Scientist: The target is a bacterial mobilization protein, with this sequence: MTKDKNSNMEKTSRKRPPKTRHIDVRFTEEHYNLIVHNARLSGRSKSTYLHDLGIGHKPSLPMTAEQEEALKGLIGARSELVYVRNALHALPQAERLKLFKRADFMERWLQGISTLIEELSRIRDKFLDML

The starting design is a 94-residue minibinder: SNELVEIGKELFNVLQKVEESGGDDEPYKQEVLDILNKLRDVLKRVRIEEKDRSEFLKQIKEFIKLVKSGKEPLDEVISDIFMLVLDIGLKMFS

Backbone model:
């Protein structure tokens, strides 16, 4: 992105050390229009708006899309097992016993526990490597 | 690797044997006791809070007494042990 032609940006920094460095950033037309719109809503030039966002942003530790997807899958799998556990606990023992005698039911929840433990171990190892 | 899942599979196999026997529990009590001892050993090694470990160990001791006493049908006892296995698994990752 080229510098904003509006020289009023320079006046808004007057009581601070002069801005002597710049950064060139390219945007799609759509993203550029969003920035212009948001800057206008905030009462700032494009340059001041981006400057204030950049120096005010506290970066978080990035998570890869793969790590994020795995964590979401793990949370979902654990939640499903908690739901199943609570549903089983609420049943009379005789009804619970009938379910445990079904091979199709037992195969699925044993596989669910296995998947949960494997995913938790994999994610835990990845987070331990980040320490 | 996944010793808890293997214990669950062993319990299911014993439950099937008890079911096929028409409810003759006595031949299978030792298999359940062996599984409970394995579960106790696994529980000593898993990463959980000490208060939870202590409670689960207490429950295992009570199940061992229950199996030996014969006061409850073995399939009902196995069903409760399945619930214990599930609770342990969830606490490992809470």
């Amino acid at each position: 992105m080229t510098k904003d032609k509006n020289s009023n940006m320079e006046k808004t920094s007057r009581k601070r050390p002069p801005k002597t460095r710049h950064i060139d950033v390219r945007f799609t037309e759509e993203h550029y229009n969003l920035i212009v719109h948001n800057a206008r809503l905030s009462g700032r030039s494009k340059s001041t708006y981006l400057h204030d966002l950049g120096i005010g942003h506290k970066p978080s530790l990035p998570m890869t899309a793969e790590q994020e997807e795995a964590l979401k899958g793990l949370i979902g799998a654990r939640s499903e097992l908690v739901y199943v556990r609570n549903a089983l606990h609420a049943l009379p023992q005789a009804e619970r016993l009938k379910l445990f005698k079904r091979a199709d039911f037992m195969e699925r929840w044993l596989q669910g526990i296995s998947t949960l433990i494997e995913e938790l171990s994999r994610i835990r190892d990845k987070f331990l490597d980040m320490l | 690797s996944n010793e808890l899942v293997e214990i669950g599979k062993e319990l299911f196999n014993v439950l099937q044997k008890v079911e096929e026997s028409g409810g003759d529990d006595e031949p299978y009590k030792q298999e359940v006791l062996d599984i409970l001892n394995k579960l106790r050993d696994v529980l000593k090694r898993v990463r959980i809070e000490e208060k939870d470990r202590s409670e689960f160990l207490k429950q295992i001791k009570e199940f061992i007494k229950l199996v030996k006493s014969g006061k409850e049908p073995l399939d009902e006892v196995i069903s409760d042990i399945f619930m214990l296995v599930l609770d342990i698994g969830l606490k490992m990752f809470s």

How does it sit on the target?

Colleague: The structures and binding effects here are all computed, not measured. The binder uses helices 1 and 4. On helix 1, Phe12 and Leu15 lie against the target stretch from Leu97 to Met106. On helix 4, Phe82, Met83, Leu86, Leu90 and Phe93 cover a largely hydrophobic target surface that includes Leu81, Phe100, Trp109 and Leu120. Salt bridges join binder Glu19 and Asp75 to target Lys101, and binder Asp87 to target Arg85.

Scientist: What does the binder swap Ser79Glu do on helix 4?

Colleague: It underperforms the start in silico. Serine rests against target Phe100. Glutamate keeps that contact, reaches target Leu97, hydrogen-bonds to Gln93 and forms a salt bridge with Arg96. Placing a charge beside hydrophobic residues may cost more than those bonds return.

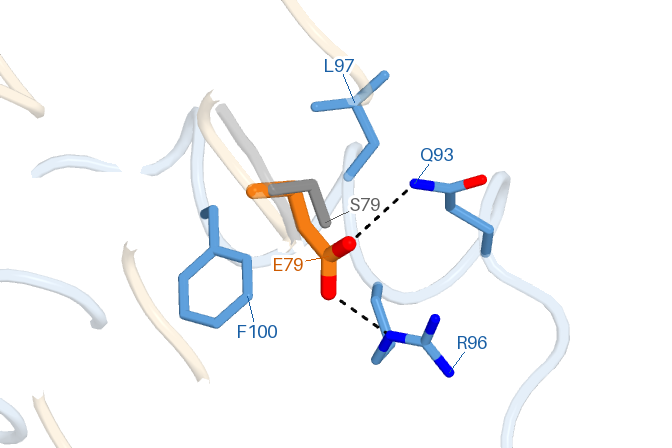
Ser79Glu, with the old side chain gray, the new one orange, and target Gln93, Arg96, Leu97 and Phe100 blue. Each close-up shows one of several predicted models, with close polar atoms joined by dashes; the text follows the consensus of the predictions, so the two can differ.

Scientist: What about Lys9Trp + Leu90Val, on helices 1 and 4?

Colleague: Predicted affinity rises, and this candidate becomes the working design. Lys9 only grazed target Leu110, whereas tryptophan lies against Met106, Glu107 and Leu110. Binder Val90 still meets target Leu81, Val82 and Arg85, without leucine's backbone hydrogen bond to Arg78. A broad ring covering hydrophobic surface is a plausible benefit, but neither swap can be credited alone.

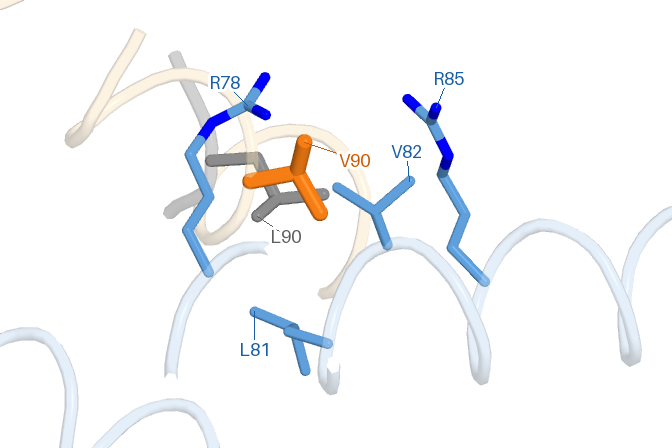
Leu90Val beside target Arg78, Leu81, Val82 and Arg85.

Scientist: And Leu86Phe + Phe93Trp, both on helix 4?

Colleague: The pair underperforms the working design badly in silico. Binder residue 86 trades target Leu81 and Arg85 for Leu88, Phe100 and Ile113. Binder residue 93 loses target Leu74 and its backbone hydrogen bond to Arg78. The extra bulk may unseat the helix, though either swap could be responsible.

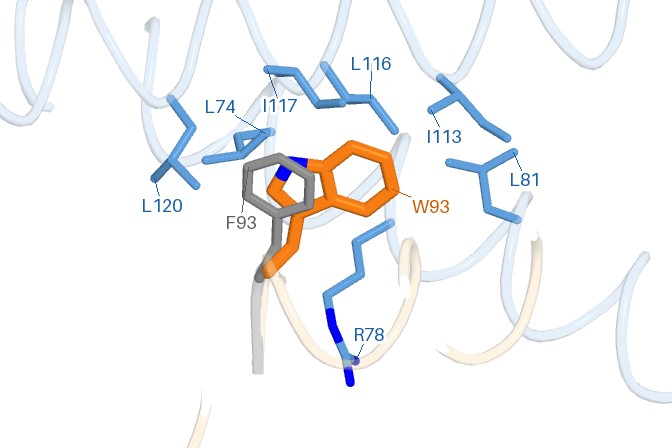
Phe93Trp among target residues including Leu74, Arg78, Ile117 and Leu120.

Scientist: How does Trp9Gln + Phe12Tyr fare on helix 1?

Colleague: It is predicted to diminish binding. Of tryptophan's target partners, glutamine keeps only Leu110. Tyrosine gains target Leu110 but leaves Phe100, Lys101 and Arg102, and binder Gln16 loses its hydrogen bond to the target backbone. Two more polar side chains probably cover this patch less well.

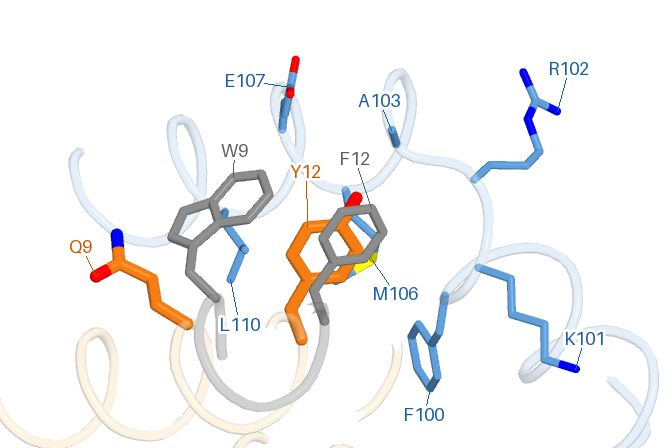
Trp9Gln + Phe12Tyr with target residues including Phe100, Lys101, Met106 and Leu110.

Scientist: What happens with Phe12Ile + Leu86Lys?

Colleague: Predicted affinity falls steeply. The binder cannot be placed reliably, so there are no new contacts to read. Binder Leu86 sat against target Leu81, Arg85 and Trp109, and a positive charge seems ill suited to hydrophobic neighbours and an arginine. This pair alone cannot assign the blame.

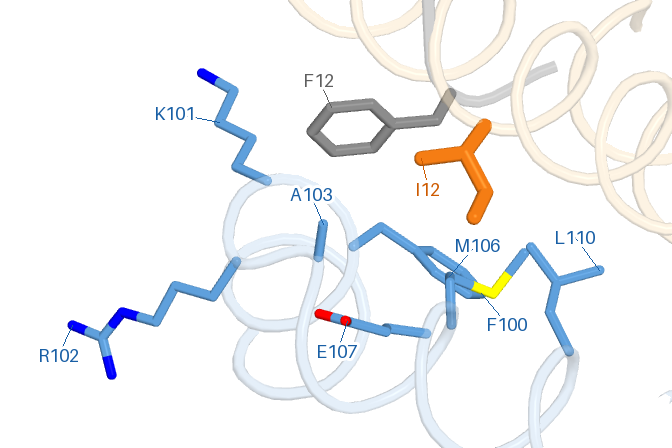
Phe12Ile with target residues including Phe100, Lys101, Ala103 and Met106.

Scientist: And Phe12Ile by itself?

Colleague: It underperforms in silico, less severely, which implicates Lys86 in the pair's larger drop. Phenylalanine spanned target Phe100 through Ala103, plus Met106, while isoleucine meets just Met106 and Leu110. Binder Trp9 also loses target Met106 and Glu107. In this setting, the smaller side chain seems to leave surface uncovered.

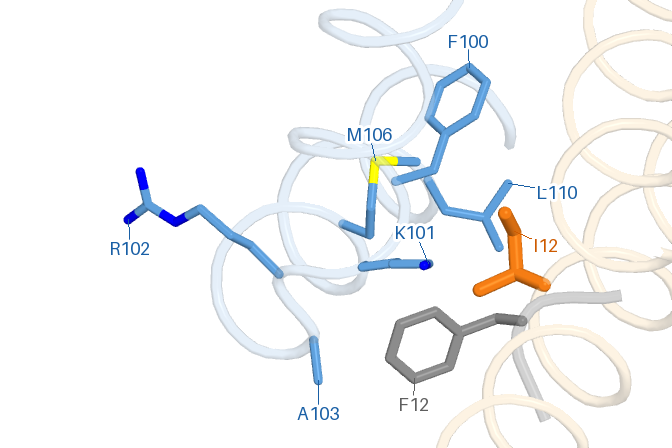
Phe12Ile near target Phe100, Lys101, Arg102, Ala103, Met106 and Leu110.

Scientist: What comes of Trp9Tyr + Glu76Ile?

Colleague: The swaps are predicted to diminish binding. Tyrosine hydrogen-bonds to target Glu107 but gives up Met106. On helix 4, isoleucine still touches target Gln93, though the backbone hydrogen bond to it is gone. Either loss could matter.

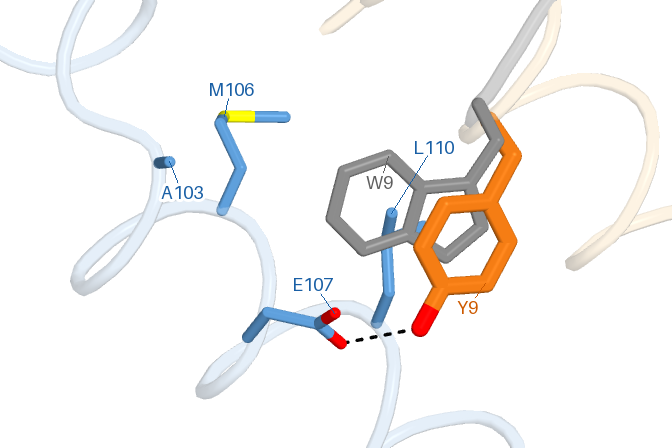
Trp9Tyr beside target Ala103, Met106, Glu107 and Leu110.

Scientist: How about Glu19Ala, further along helix 1?

Colleague: Predicted affinity falls. Glutamate lay against target Lys101, which alanine hardly reaches, and binder Phe12 loses that lysine too. A long, negative side chain probably suits this positive neighbour.

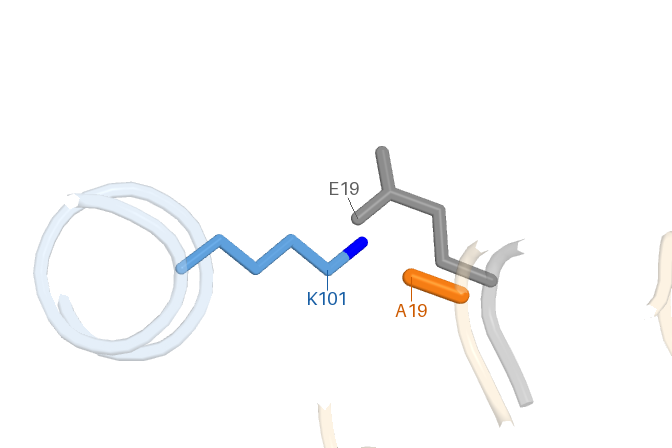
Glu19Ala next to target Lys101.

Scientist: What does Gly89Asn do on helix 4?

Colleague: This candidate underperforms in silico. Glycine only brushed target Leu81 and Leu116. Asparagine reaches target Ile113, while binder Met92 loses target Ile117. A polar amide may be a poor filler for such a hydrophobic space.

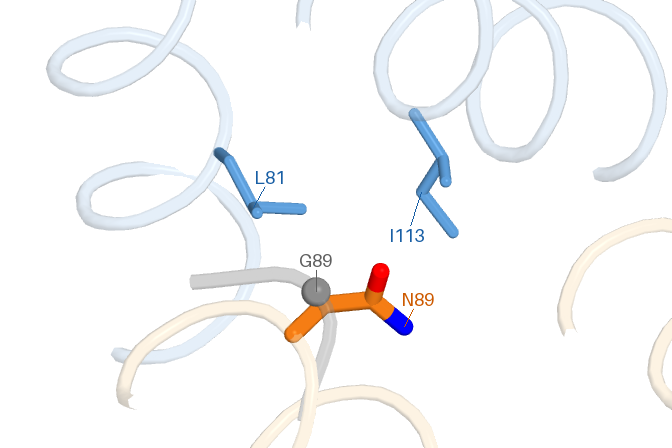
Gly89Asn with target Leu81 and Ile113.

Scientist: And Phe93Tyr?

Colleague: It is predicted to diminish binding sharply. The ring keeps target Arg78, Ile117 and Leu120 but loses Leu74 and Leu116. Only a hydroxyl has been added, which suggests that this site has little tolerance for extra length or polarity.

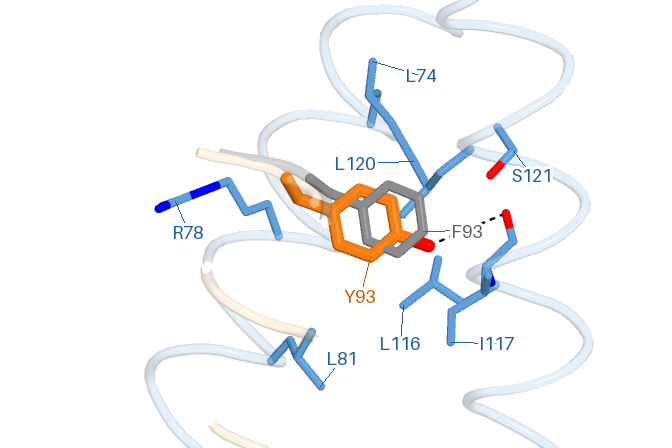
Phe93Tyr among target residues including Leu74, Arg78, Leu116 and Leu120.

Scientist: What about Ser79Ile?

Colleague: Predicted affinity falls. In the working design, serine touches target Leu97, and isoleucine adds Phe100. However, binder Leu15 loses target Leu97 and Lys101. Glutamate here also cost Leu15 a contact, so larger side chains may interfere with that neighbour.

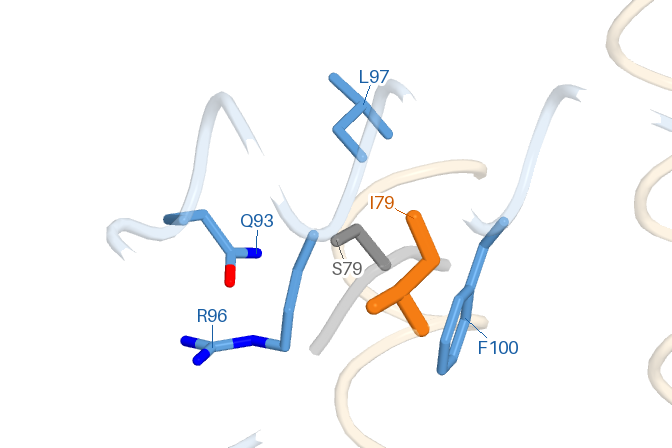
Ser79Ile beside target Gln93, Arg96, Leu97 and Phe100.

Scientist: How does Gly8Leu fare on helix 1?

Colleague: It outperforms the working design in silico and is kept alongside Trp9 and Val90. Its own contacts explain little: glycine skimmed target Met106 and Leu110, and leucine only skims Leu110, Ile113 and Ile117. Nearby, though, binder Trp9 exchanges target Met106 for Gln111 and a hydrogen bond to Ser114, and binder Val5 moves from target Ile113 to Ile117. Leucine favors a helix far more than glycine does, so it may steady helix 1 and adjust its seating.

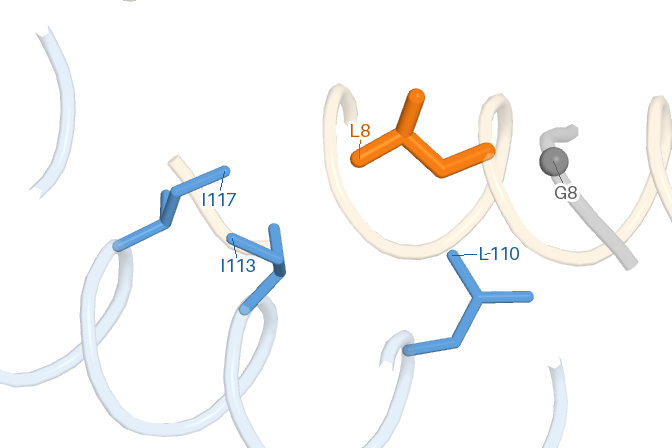
Gly8Leu with target Leu110, Ile113 and Ile117.

Scientist: What happens with Ser1Thr + Leu86Trp?

Colleague: Predicted affinity falls a long way. At the binder's tip, threonine faintly touches target Ile117 and Ser121, where serine had no steady partner. Binder Leu86 touched target Trp109, and tryptophan adds Leu81, Val84, Arg85 and Ile113, with a hydrogen bond to the Leu81 backbone. Yet binder Trp9 loses its bond to target Ser114, and binder Phe93 loses target Ser121. The large ring may disturb the wider fit, although its effect is not isolated.

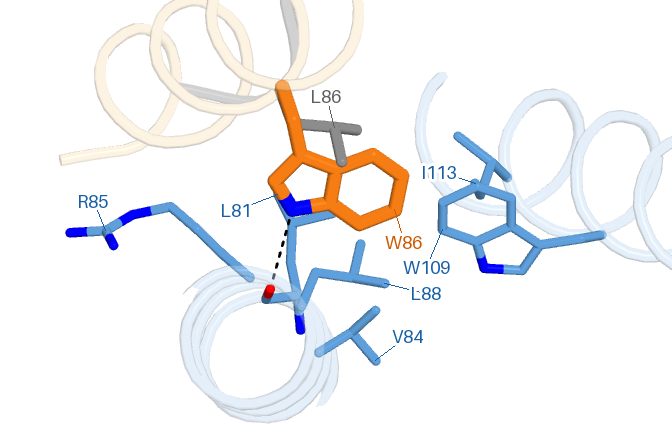
Leu86Trp among target Leu81, Val84, Arg85, Leu88, Trp109 and Ile113.

Scientist: And Asp80Tyr + Phe93Leu, on helix 4?

Colleague: That candidate underperforms by a wide margin in silico. Tyrosine touches target Gln93 without aspartate's hydrogen bond. Leucine keeps target Arg78 and Leu120 but loses Ser121, Arg124 and the backbone hydrogen bond to Arg78. It may be too small to replace the ring, though both swaps could contribute.

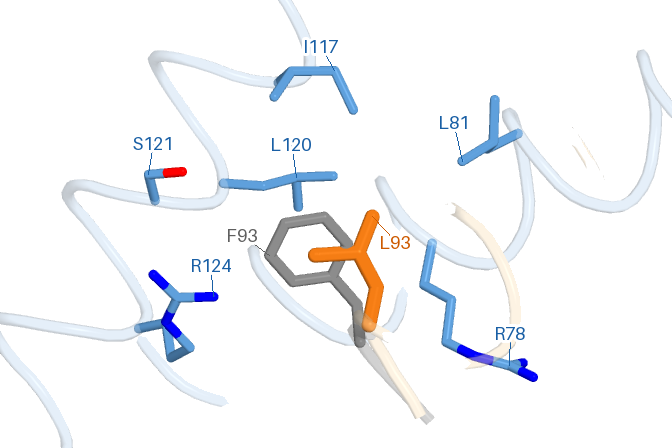
Phe93Leu with target residues including Arg78, Leu120, Ser121 and Arg124.

Scientist: What does Phe12Ile do in the present working design?

Colleague: Here it is predicted to boost binding, and it is carried forward. With binder Leu8 present, phenylalanine sat on target Ala103, Met106, Glu107 and Leu110, away from Phe100. Isoleucine meets target Phe100, Phe105, Met106 and Leu110, an entirely hydrophobic set, and binder Trp9 regains target Met106. The same swap underperformed with glycine at binder position 8, so Leu8 may seat the helix where a compact, branched side chain fits better.

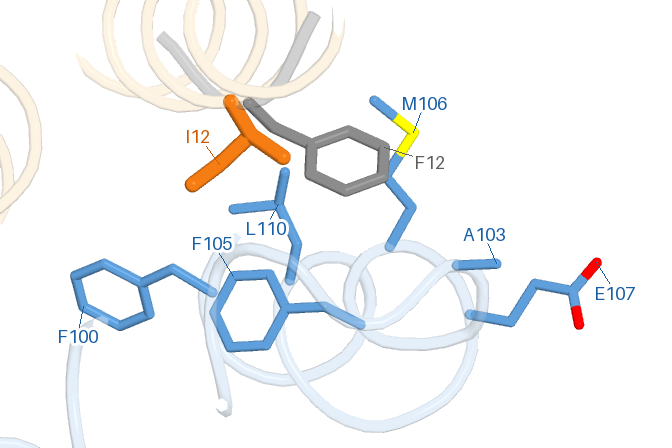
Phe12Ile among target residues including Phe100, Phe105, Met106 and Leu110.

Scientist: How about Asp87Tyr, on helix 4?

Colleague: Predicted affinity falls sharply, and no dependable binding arrangement emerges. Aspartate formed a salt bridge with target Arg85, which a bulky, neutral tyrosine cannot reproduce. That charge pair probably helps anchor the helix.

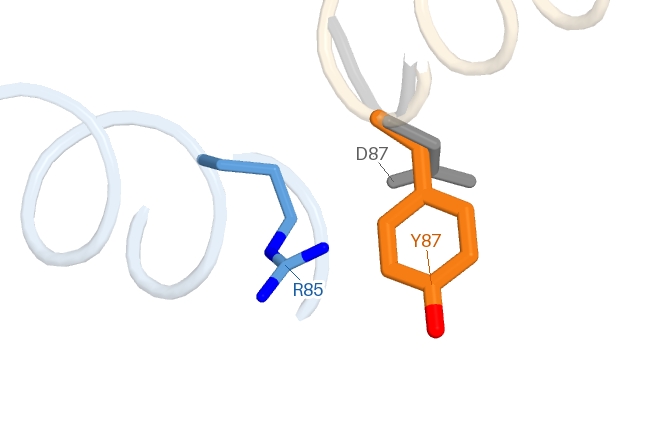
Asp87Tyr laid onto the earlier design's pose, beside target Arg85.

Scientist: Which design comes out best overall?

Colleague: The one carrying Gly8Leu + Lys9Trp + Phe12Ile + Leu90Val. It far outperforms the start in silico, and its interface is predicted with confidence. Its sequence is: SNELVEILWELINVLQKVEESGGDDEPYKQEVLDILNKLRDVLKRVRIEEKDRSEFLKQIKEFIKLVKSGKEPLDEVISDIFMLVLDIGVKMFS

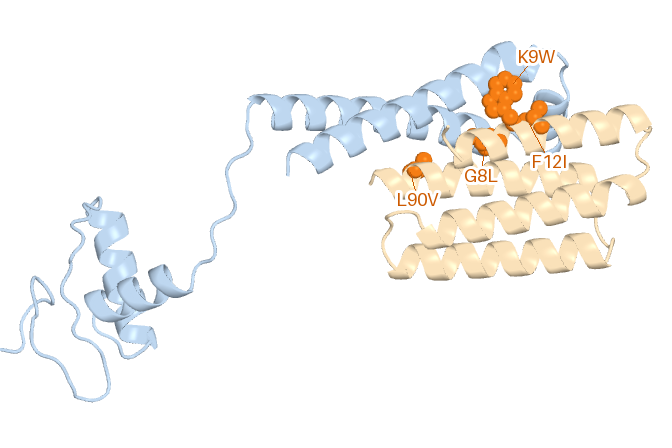
The whole final complex, with the target pale blue, the binder pale orange, and side chains that differ from the start as orange spheres.

Scientist: So what does this target want from a binder?

Colleague: The predictions favor two helices with closely fitted hydrophobic faces, supported by acidic residues. On binder helix 1, they favor leucine at 8, a broad tryptophan at 9 over target Met106 and Leu110, and, given Leu8, isoleucine at 12 against target Phe100 and Phe105. Binder Leu15 covers target Leu97.

On helix 4, binder Phe82 and Met83 continue the hydrophobic face, though neither was varied. The favored pattern has small residues at 79 and 89, moderate aliphatic ones at 86 and 90, and phenylalanine at 93 against target Arg78 and Leu120. Binder Asp87 pairs with target Arg85, and binder Glu19 and Asp75 with target Lys101.

The predictions argue against removing the acids at binder positions 19 and 87, enlarging 79 or 89, or replacing Phe93. Positive charge or aromatic bulk at 86 also looks unfavorable, on evidence from paired swaps. Added contacts alone do not ensure higher predicted affinity, and the best side chain at one position can depend on its neighbours.